The target is bacterial 6-carboxy-5,6,7,8-tetrahydropterin synthase.

Target sequence: MRIYKEFKFDAAHRLTQVDEGHKCGNLHGHTFVLEVHLEGDVDPSRGWILDFNVLCDAVNPIMDQLDHSVLNDMEGIGNPTSENLSVWFWDKLKPQLPQLAQIVIKESPTSGCIYCGD

Starting nanobody, numbered sequentially along the chain: EVQLQASGGGLVQAGGSLRLSCAASGSFDRIFSMAWYRQSPGKERELVAKSRGRYTTYADSVKGRFTISNDAAKNTVDLQMNSLKPEDTAVYYCNALAMSRGGWHFTVEEVWGQGTQVTVSS

Predicted structure:
Amino acid sequence: MRIYKEFKFDAAHRLTQVDEGHKCGNLHGHTFVLEVHLEGDVDPSRGWILDFNVLCDAVNPIMDQLDHSVLNDMEGIGNPTSENLSVWFWDKLKPQLPQLAQIVIKESPTSGCIYCGD
Amino acid sequence: EVQLQASGGGLVQAGGSLRLSCAASGSFDRIFSMAWYRQSPGKERELVAKSRGRYTTYADSVKGRFTISNDAAKNTVDLQMNSLKPEDTAVYYCNALAMSRGGWHFTVEEVWGQGTQVTVSS
């Protein structure tokens, strides 16, 4: 059985890296949609794989950290592509959510990156 | 076009308090972030405090003494400065990153205010 929840955040990135005190050349922003998929057996006594509140408690602090950020300034993300963000989210969430099965990152309504771990 | 208006500076004795306020106006969808910087004579401009979404950051030299707060509905950001020291004497500048529009893709424009003098006498 698989469950998922969708999360949204707005973030920007620099197209031109500027090494002086002027950090804002061209900032391009995206709404990002994150899907977090969990897979496992349904607990017969509870009737769920995991309480959605537990899922939200793991993900929401990360959303707060990323929302309205310039991703180039965030530690550990590197180049803020959908692929790198997908891996970054997996590495942050898998220890807290052992049932994590899939991460999806979208920057548009019609395209996205799917990452299932490695 | 986005404009920032800062206020609340002045002269205060060491140990005193001041509150700075900054308001954004003009044509934009929403404010992405607002921050306070300061510049002392002969020094480079430095970040004092930044507010973005639900996240805040502070320079080490002001942690525990300064508090940044924003009101997203009014597009204002305030800096409450307590336990002021002579080393806090500077011109304080408001900074904002403004979103051009909502949706999947947008641009972000950086805007600076004119600055307000804060002088802390010993």
């Amino acid at each position: 059985m698989r469950i998922y929840k969708e999360f949204k955040f707005d973030a920007a990135h620099r197209l031109t890296q500027v090494d002086e005190g002027h950090k804002c050349g061209n900032l391009h922003g995206h709404t990002f949609v994150l899907e977090v998929h969990l897979e496992g057996d349904v607990d017969p006594s509870r009737g769920w794989i995991l309480d959605f509140n537990v899922l939200c408690d793991a993900v929401n602090p990360i959303m707060d950290q990323l929302d309205h950020s310039v991703l180039n300034d965030m530690e550990g993300i590197g180049n803020p592509t959908s692929e790198n963000l997908s891996v970054w989210f997996w590495d942050k969430l898998k220890p807290q959510l052992p049932q994590l099965a899939q991460i999806v990152i979208k920057e548009s309504p019609t395209s996205g990156c799917i990452y299932c771990g490695d | 076009e986005v404009q920032l208006q800062a206020s609340g500076g002045g002269l205060v004795q060491a140990g005193g308090s001041l509150r700075l306020s900054c308001a954004a106006s003009g044509s934009f969808d929403r404010i992405f972030s607002m921050a306070w910087y300061r510049q002392s004579p002969g020094k480079e401009r430095e970040l004092v405090a930044k507010s973005r979404g639900r996240y805040t950051t502070y320079a080490d030299s002001v942690k525990g003494r300064f508090t940044i707060s924003n009101d997203a509905a009014k597009n204002t950001v305030d800096l409450q400065m307590n336990s002021l020291k002579p080393e806090d004497t500077a011109v304080y500048y408001c900074n904002a990153l403004a979103m051009s529009r909502g949706g999947w893709h947008f641009t972000v424009e950086e805007v600076w205010g004119q600055g307000t003098q804060v002088t802390v006498s010993s």

All structures and binding outcomes here are computed, so experiments might tell a different story.

## Round 1: Two CDR3 positions

What do M99K and V108G do to the starting nanobody?

Result: The pair is predicted to impair binding and is dropped. In the parent sequence, binder V108 rests against target L27 and shares a backbone hydrogen bond with it, while M99 only grazes target D10. The mutant cannot be placed reliably. Glycine may cost packing and loosen the loop, but neither mutation is tested alone.

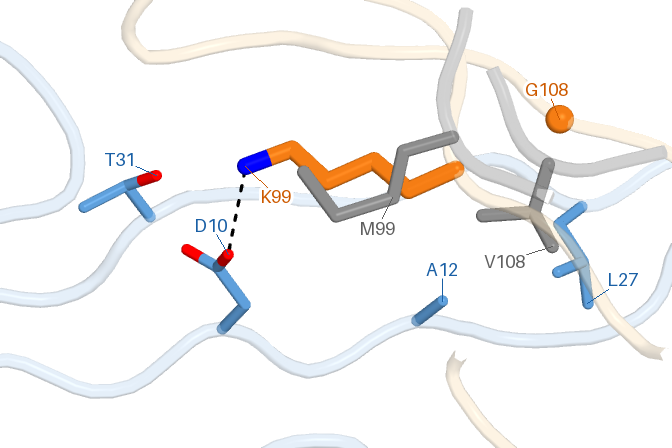
V108G and M99K, with old side chains in gray, new ones in orange, and target D10, A12, L27 and T31 in blue. Here and below, any dashes link polar atoms that lie close in one sampled model; the description keeps to bonds found in a majority of the models.

## Round 2: Position 55

Does Y55R in CDR2 make a difference?

Result: Predicted binding is about the same, so the parent sequence stays. Binder Y55 lies against target Q65, and arginine keeps that contact while also reaching D64. It forms no salt bridge there, which may be why the added charge brings little.

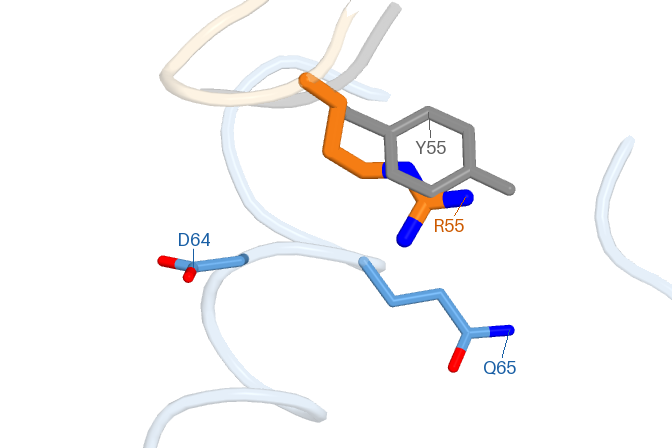
Y55R beside target D64 and Q65.

## Round 3: Position 54

What happens when R54Y puts an aromatic ring in CDR2?

Result: The mutant matches the parent sequence in silico and is not kept. Binder R54 both packs against target D64 and forms a salt bridge with it. Tyrosine retains only the packing, suggesting that this charge pair is dispensable.

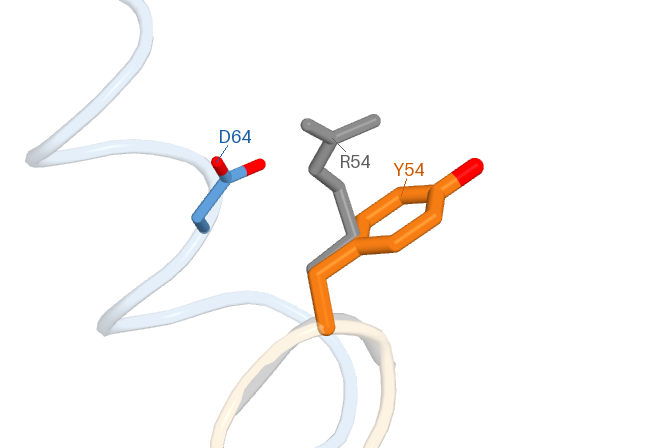
R54Y next to target D64.

## Round 4: Two aromatic residues

How does the binder respond to F32L in CDR1 with W104S in CDR3?

Result: It is expected to be a weaker binder, and both mutations are discarded. Binder F32 spans target D10, A11, A12, H68 and S69, whereas leucine reaches only H68. Binder W104 pairs its backbone with target T31 and covers V33 and K106 through P109, while serine merely brushes H30.

Binder H105 and V108 also lose hydrogen bonds, though some new packing appears elsewhere. The large rings probably fill space that smaller side chains cannot, but their separate shares are unknown.

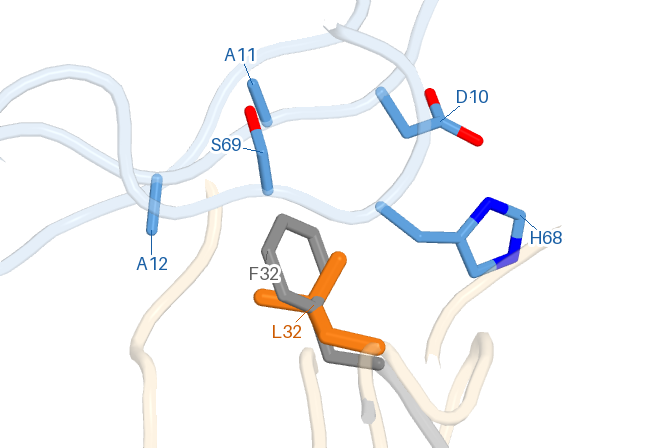
F32L with target D10, A11, A12, H68 and S69.

## Round 5: Positions 57 and 99

What follows from T57D in CDR2 and M99R in CDR3?

Result: This design outperforms the parent sequence in silico and replaces it. Where methionine hardly reaches target D10, binder R99 forms a salt bridge with the carboxylate. Position 57 has no lasting target contact before or after, and binder Y55 loses its packing against target Q65. The new charge pair is a plausible cause, although T57D may contribute.

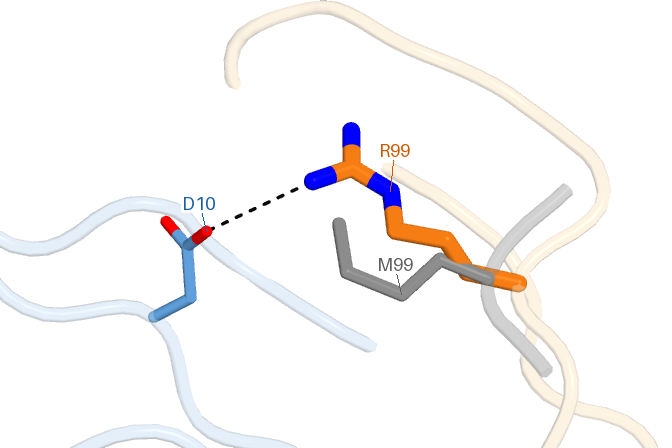
M99R beside target D10.

## Round 6: Positions 30 and 106

How do R30K in CDR1 and F106L in CDR3 fare?

Result: Together they are predicted to impair binding severely, and neither is kept. Binder R30, which starts out salt-bridged to target D10, only skims it in the current parent sequence. Binder F106 lies across target D10, G29 and H30, with a backbone hydrogen bond to G29. Its ring seems the greater loss, but the mutant gives no dependable structure to check.

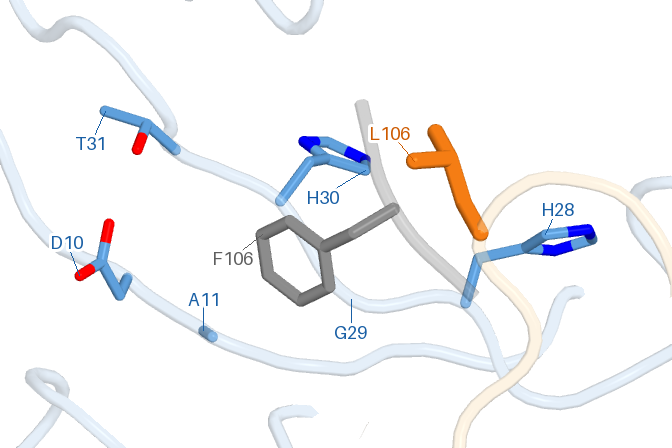
F106L among target D10, A11 and H28 through T31.

## Round 7: Position 106

What does F106K do on its own?

Result: The mutant is expected to be a much weaker binder and is set aside. The parent's ring sits against target D10, G29 and H30, while with lysine no convincing binding arrangement emerges. A flexible, charged chain probably cannot replace a flat ring over the backbone around G29.

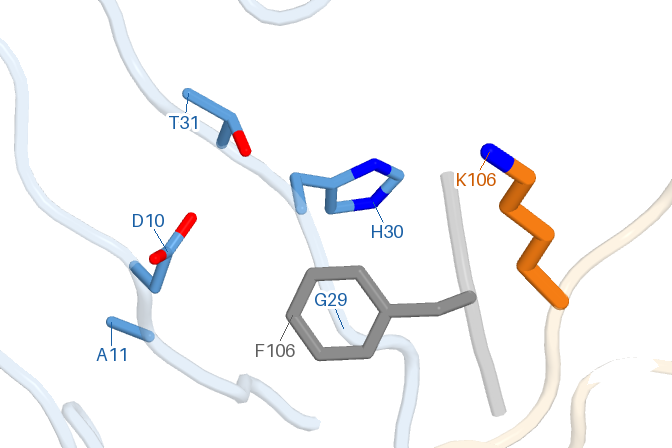
F106K with target D10, A11, G29, H30 and T31.

## Round 8: Position 105

What is the effect of H105D in CDR3?

Result: Predicted binding is essentially unchanged, and the parent sequence keeps H105. Both histidine and aspartate hydrogen-bond to target H30, so a polar partner may matter more here than a particular shape or charge.

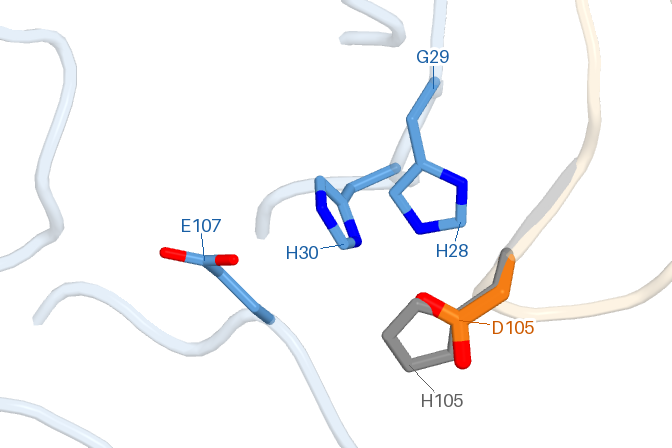
H105D near target H28, G29, H30 and E107.

## Round 9: Positions 103 and 106

What if G103E accompanies F106L in CDR3?

Result: The pair underperforms in silico by a wide margin and is dropped. Binder G103 lightly touches target T31 in the parent sequence, and F106 covers target D10, G29 and H30. The mutant's placement is too uncertain to read contacts from. Every design lacking F106 fares much worse, which points to the ring, although losing glycine could also strain the loop.

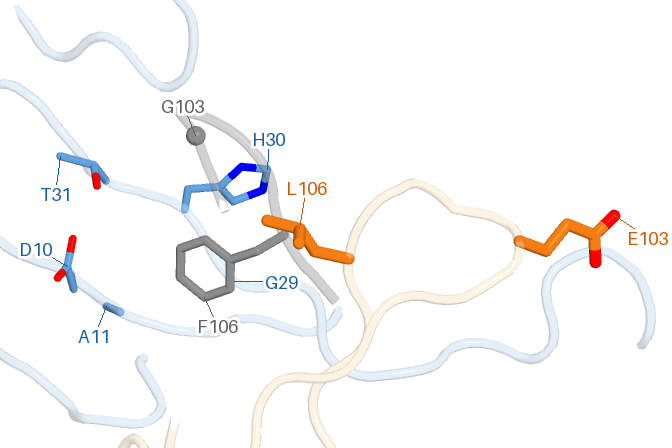
F106L and G103E with target D10, A11, G29, H30 and T31.

## Round 10: Position 53

How does G53P in CDR2 affect the design?

Result: It is predicted to improve binding and joins the parent sequence. Glycine makes only glancing contact with target D67 and H68, whereas proline packs against H68. Binder Y55 also regains its contact with target Q65. Proline adds nonpolar surface and restricts the backbone, which may hold CDR2 in a suitable shape.

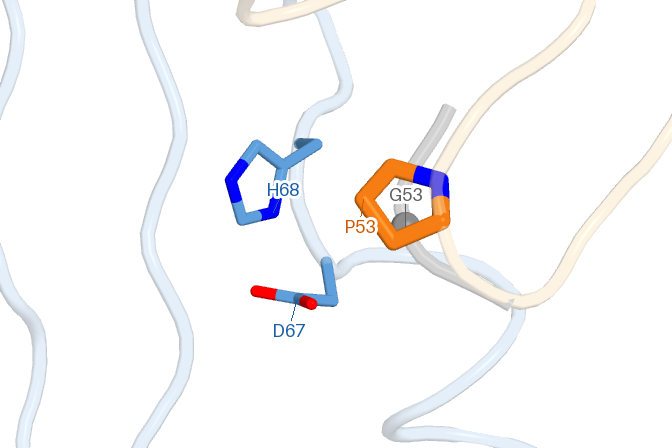
G53P beside target D67 and H68.

## Round 11: Positions 32 and 52

What comes of combining F32L in CDR1 with R52Q in CDR2?

Result: A far weaker binder is expected, so the parent sequence stands. Leucine again keeps only target H68 from the broad F32 footprint. Binder R52 hydrogen-bonds to the target backbone at Q65 and D67 and leans on H68 and S69, while glutamine engages V70 and D73 instead.

The binder appears to shift: its R30 meets target H68 and its K50 pairs with target D73, while P53 and Y55 lose their packing and R54 its salt bridge. The two original residues may jointly set the binder's position.

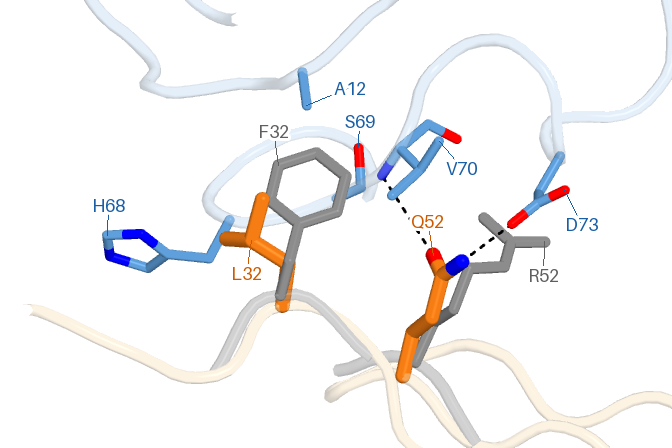
R52Q and F32L, with the old binder overlaid on the new pose, near target A12, H68, S69, V70 and D73.

## Round 12: Positions 55 and 107

How does Y55R behave alongside T107D in CDR3?

Result: The combination outperforms in silico and becomes the parent sequence. Binder R55 packs against target Q65 as tyrosine does. D107 brushes target L27 and H28, where threonine brushes only L27, and binder W104 gains packing against target T31. These small changes do not clearly explain the gain. Y55R is neutral in round 2, but on a different parent, so neither mutation can take the credit.

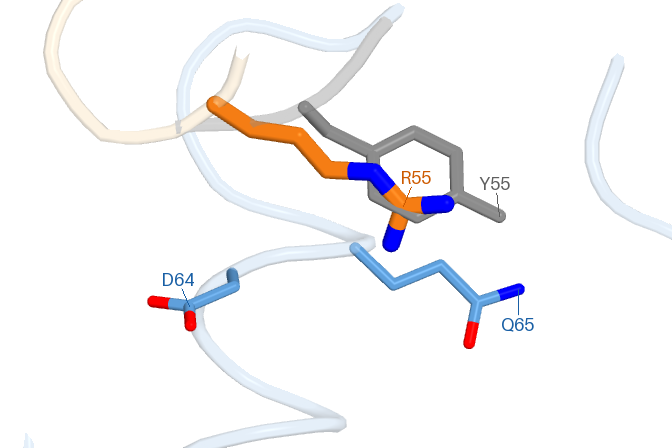
Y55R with target D64 and Q65.

## Round 13: Positions 56 and 108

Do T56N in CDR2 and V108I in CDR3 shift the balance?

Result: The design is on a par with the parent sequence in silico and is not adopted. Neither residue at position 56 holds a stable contact. Binder I108, like valine, packs against target A12 and L27 and keeps the backbone bond to L27. Contacts appear elsewhere, including a salt bridge from binder E110 to target R14, without evident benefit.

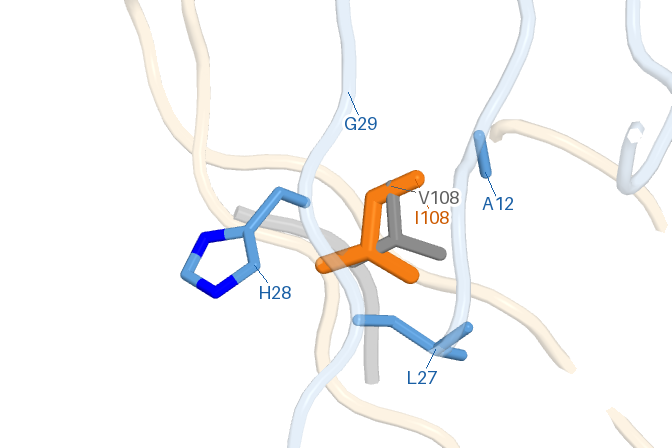
V108I with target A12, L27, H28 and G29.

## Round 14: Positions 52 and 108

What happens when V108I is paired with R52N?

Result: This pair is predicted to impair binding and is discarded. Binder N52 still touches target H68, but bonds to its backbone instead of those of Q65 and D67. I108 holds target L27 but loses A12, and binder R54 gains a salt bridge to target D67. Since V108I is tolerated in round 13, R52N is the likelier cause.

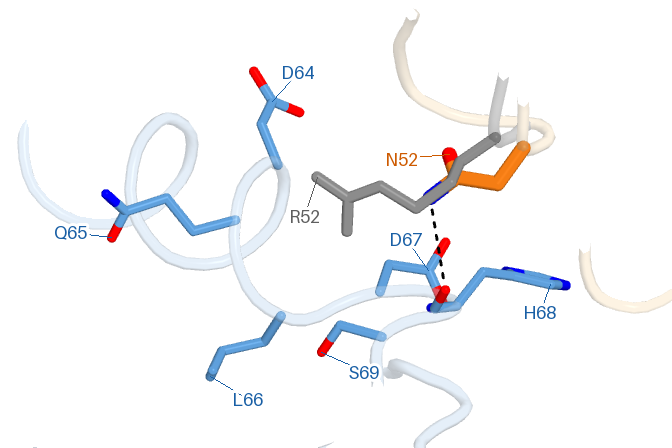
R52N beside target D64 through S69.

## Round 15: Positions 52 and 109

How does R52N fare with E109Q in CDR3?

Result: The design underperforms in silico, leaving the parent sequence in place. Position 109 makes no persistent target contact in either form. Binder N52 again trades the bonds to target Q65 and D67 for one to H68. New contacts from binder R54 to target D64 and D67 apparently do not compensate.

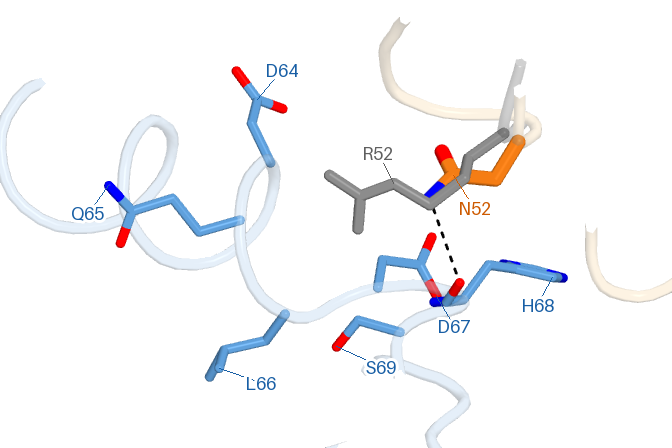
R52N with nearby target residues, including Q65, D67 and H68.

## Round 16: Position 52

What does R52N do alone?

Result: It is expected to give a weaker binder and is not kept. The same hydrogen bonds to target Q65 and D67 give way to one with H68, while binder R54 gains packing against target D64. R52N alone could therefore account for rounds 14 and 15. Asparagine probably lacks the reach to bridge the backbone carbonyls that arginine engages.

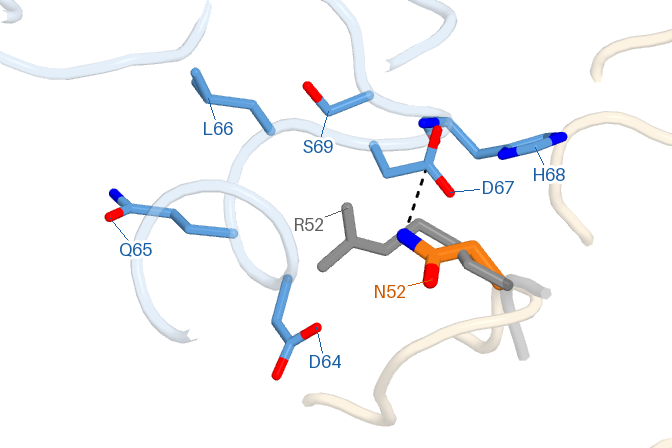
R52N along the target segment from D64 to S69.

## The resulting design

The best design comes from round 12 and carries G53P, Y55R, T57D, M99R and T107D. It far outperforms the starting nanobody in silico, and its interface is predicted with moderate confidence.

Final sequence: EVQLQASGGGLVQAGGSLRLSCAASGSFDRIFSMAWYRQSPGKERELVAKSRPRRTDYADSVKGRFTISNDAAKNTVDLQMNSLKPEDTAVYYCNALARSRGGWHFDVEEVWGQGTQVTVSS

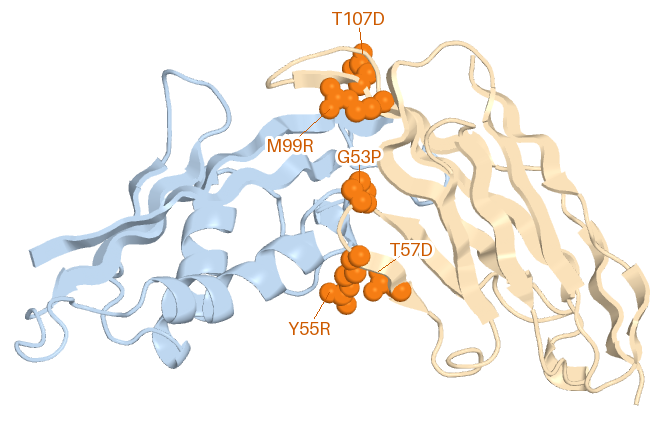
The whole final complex, with the target in pale blue, the binder in pale orange, and side chains that differ from the start as orange spheres.

## What this target wants

The predictions favor a CDR3 that runs along target L27 to T31, making backbone hydrogen bonds through binder W104, F106 and V108. Phenylalanine at 106 has the clearest support. The bulky rings of W104 and CDR1's F32, and a branched nonpolar residue at 108, also appear useful, though that evidence comes from paired mutations. Position 105 accepts histidine or aspartate as a partner for target H30.

In CDR2, the predictions favor arginine at 52, reaching the target backbone at Q65 and D67, and proline at 53 against target H68. Binder positions 54 and 55 each tolerate arginine or tyrosine. Arginine at 99 complements target D10, although its benefit is seen only together with T57D, just as that of T107D is seen only with Y55R.

The changes to avoid, by these predictions, are replacing F106 with lysine or leucine, shortening R52, shrinking F32 and W104 together, and combining V108G with M99K. An extra salt bridge is not enough reason to keep a mutation, since several appear without any gain in predicted binding.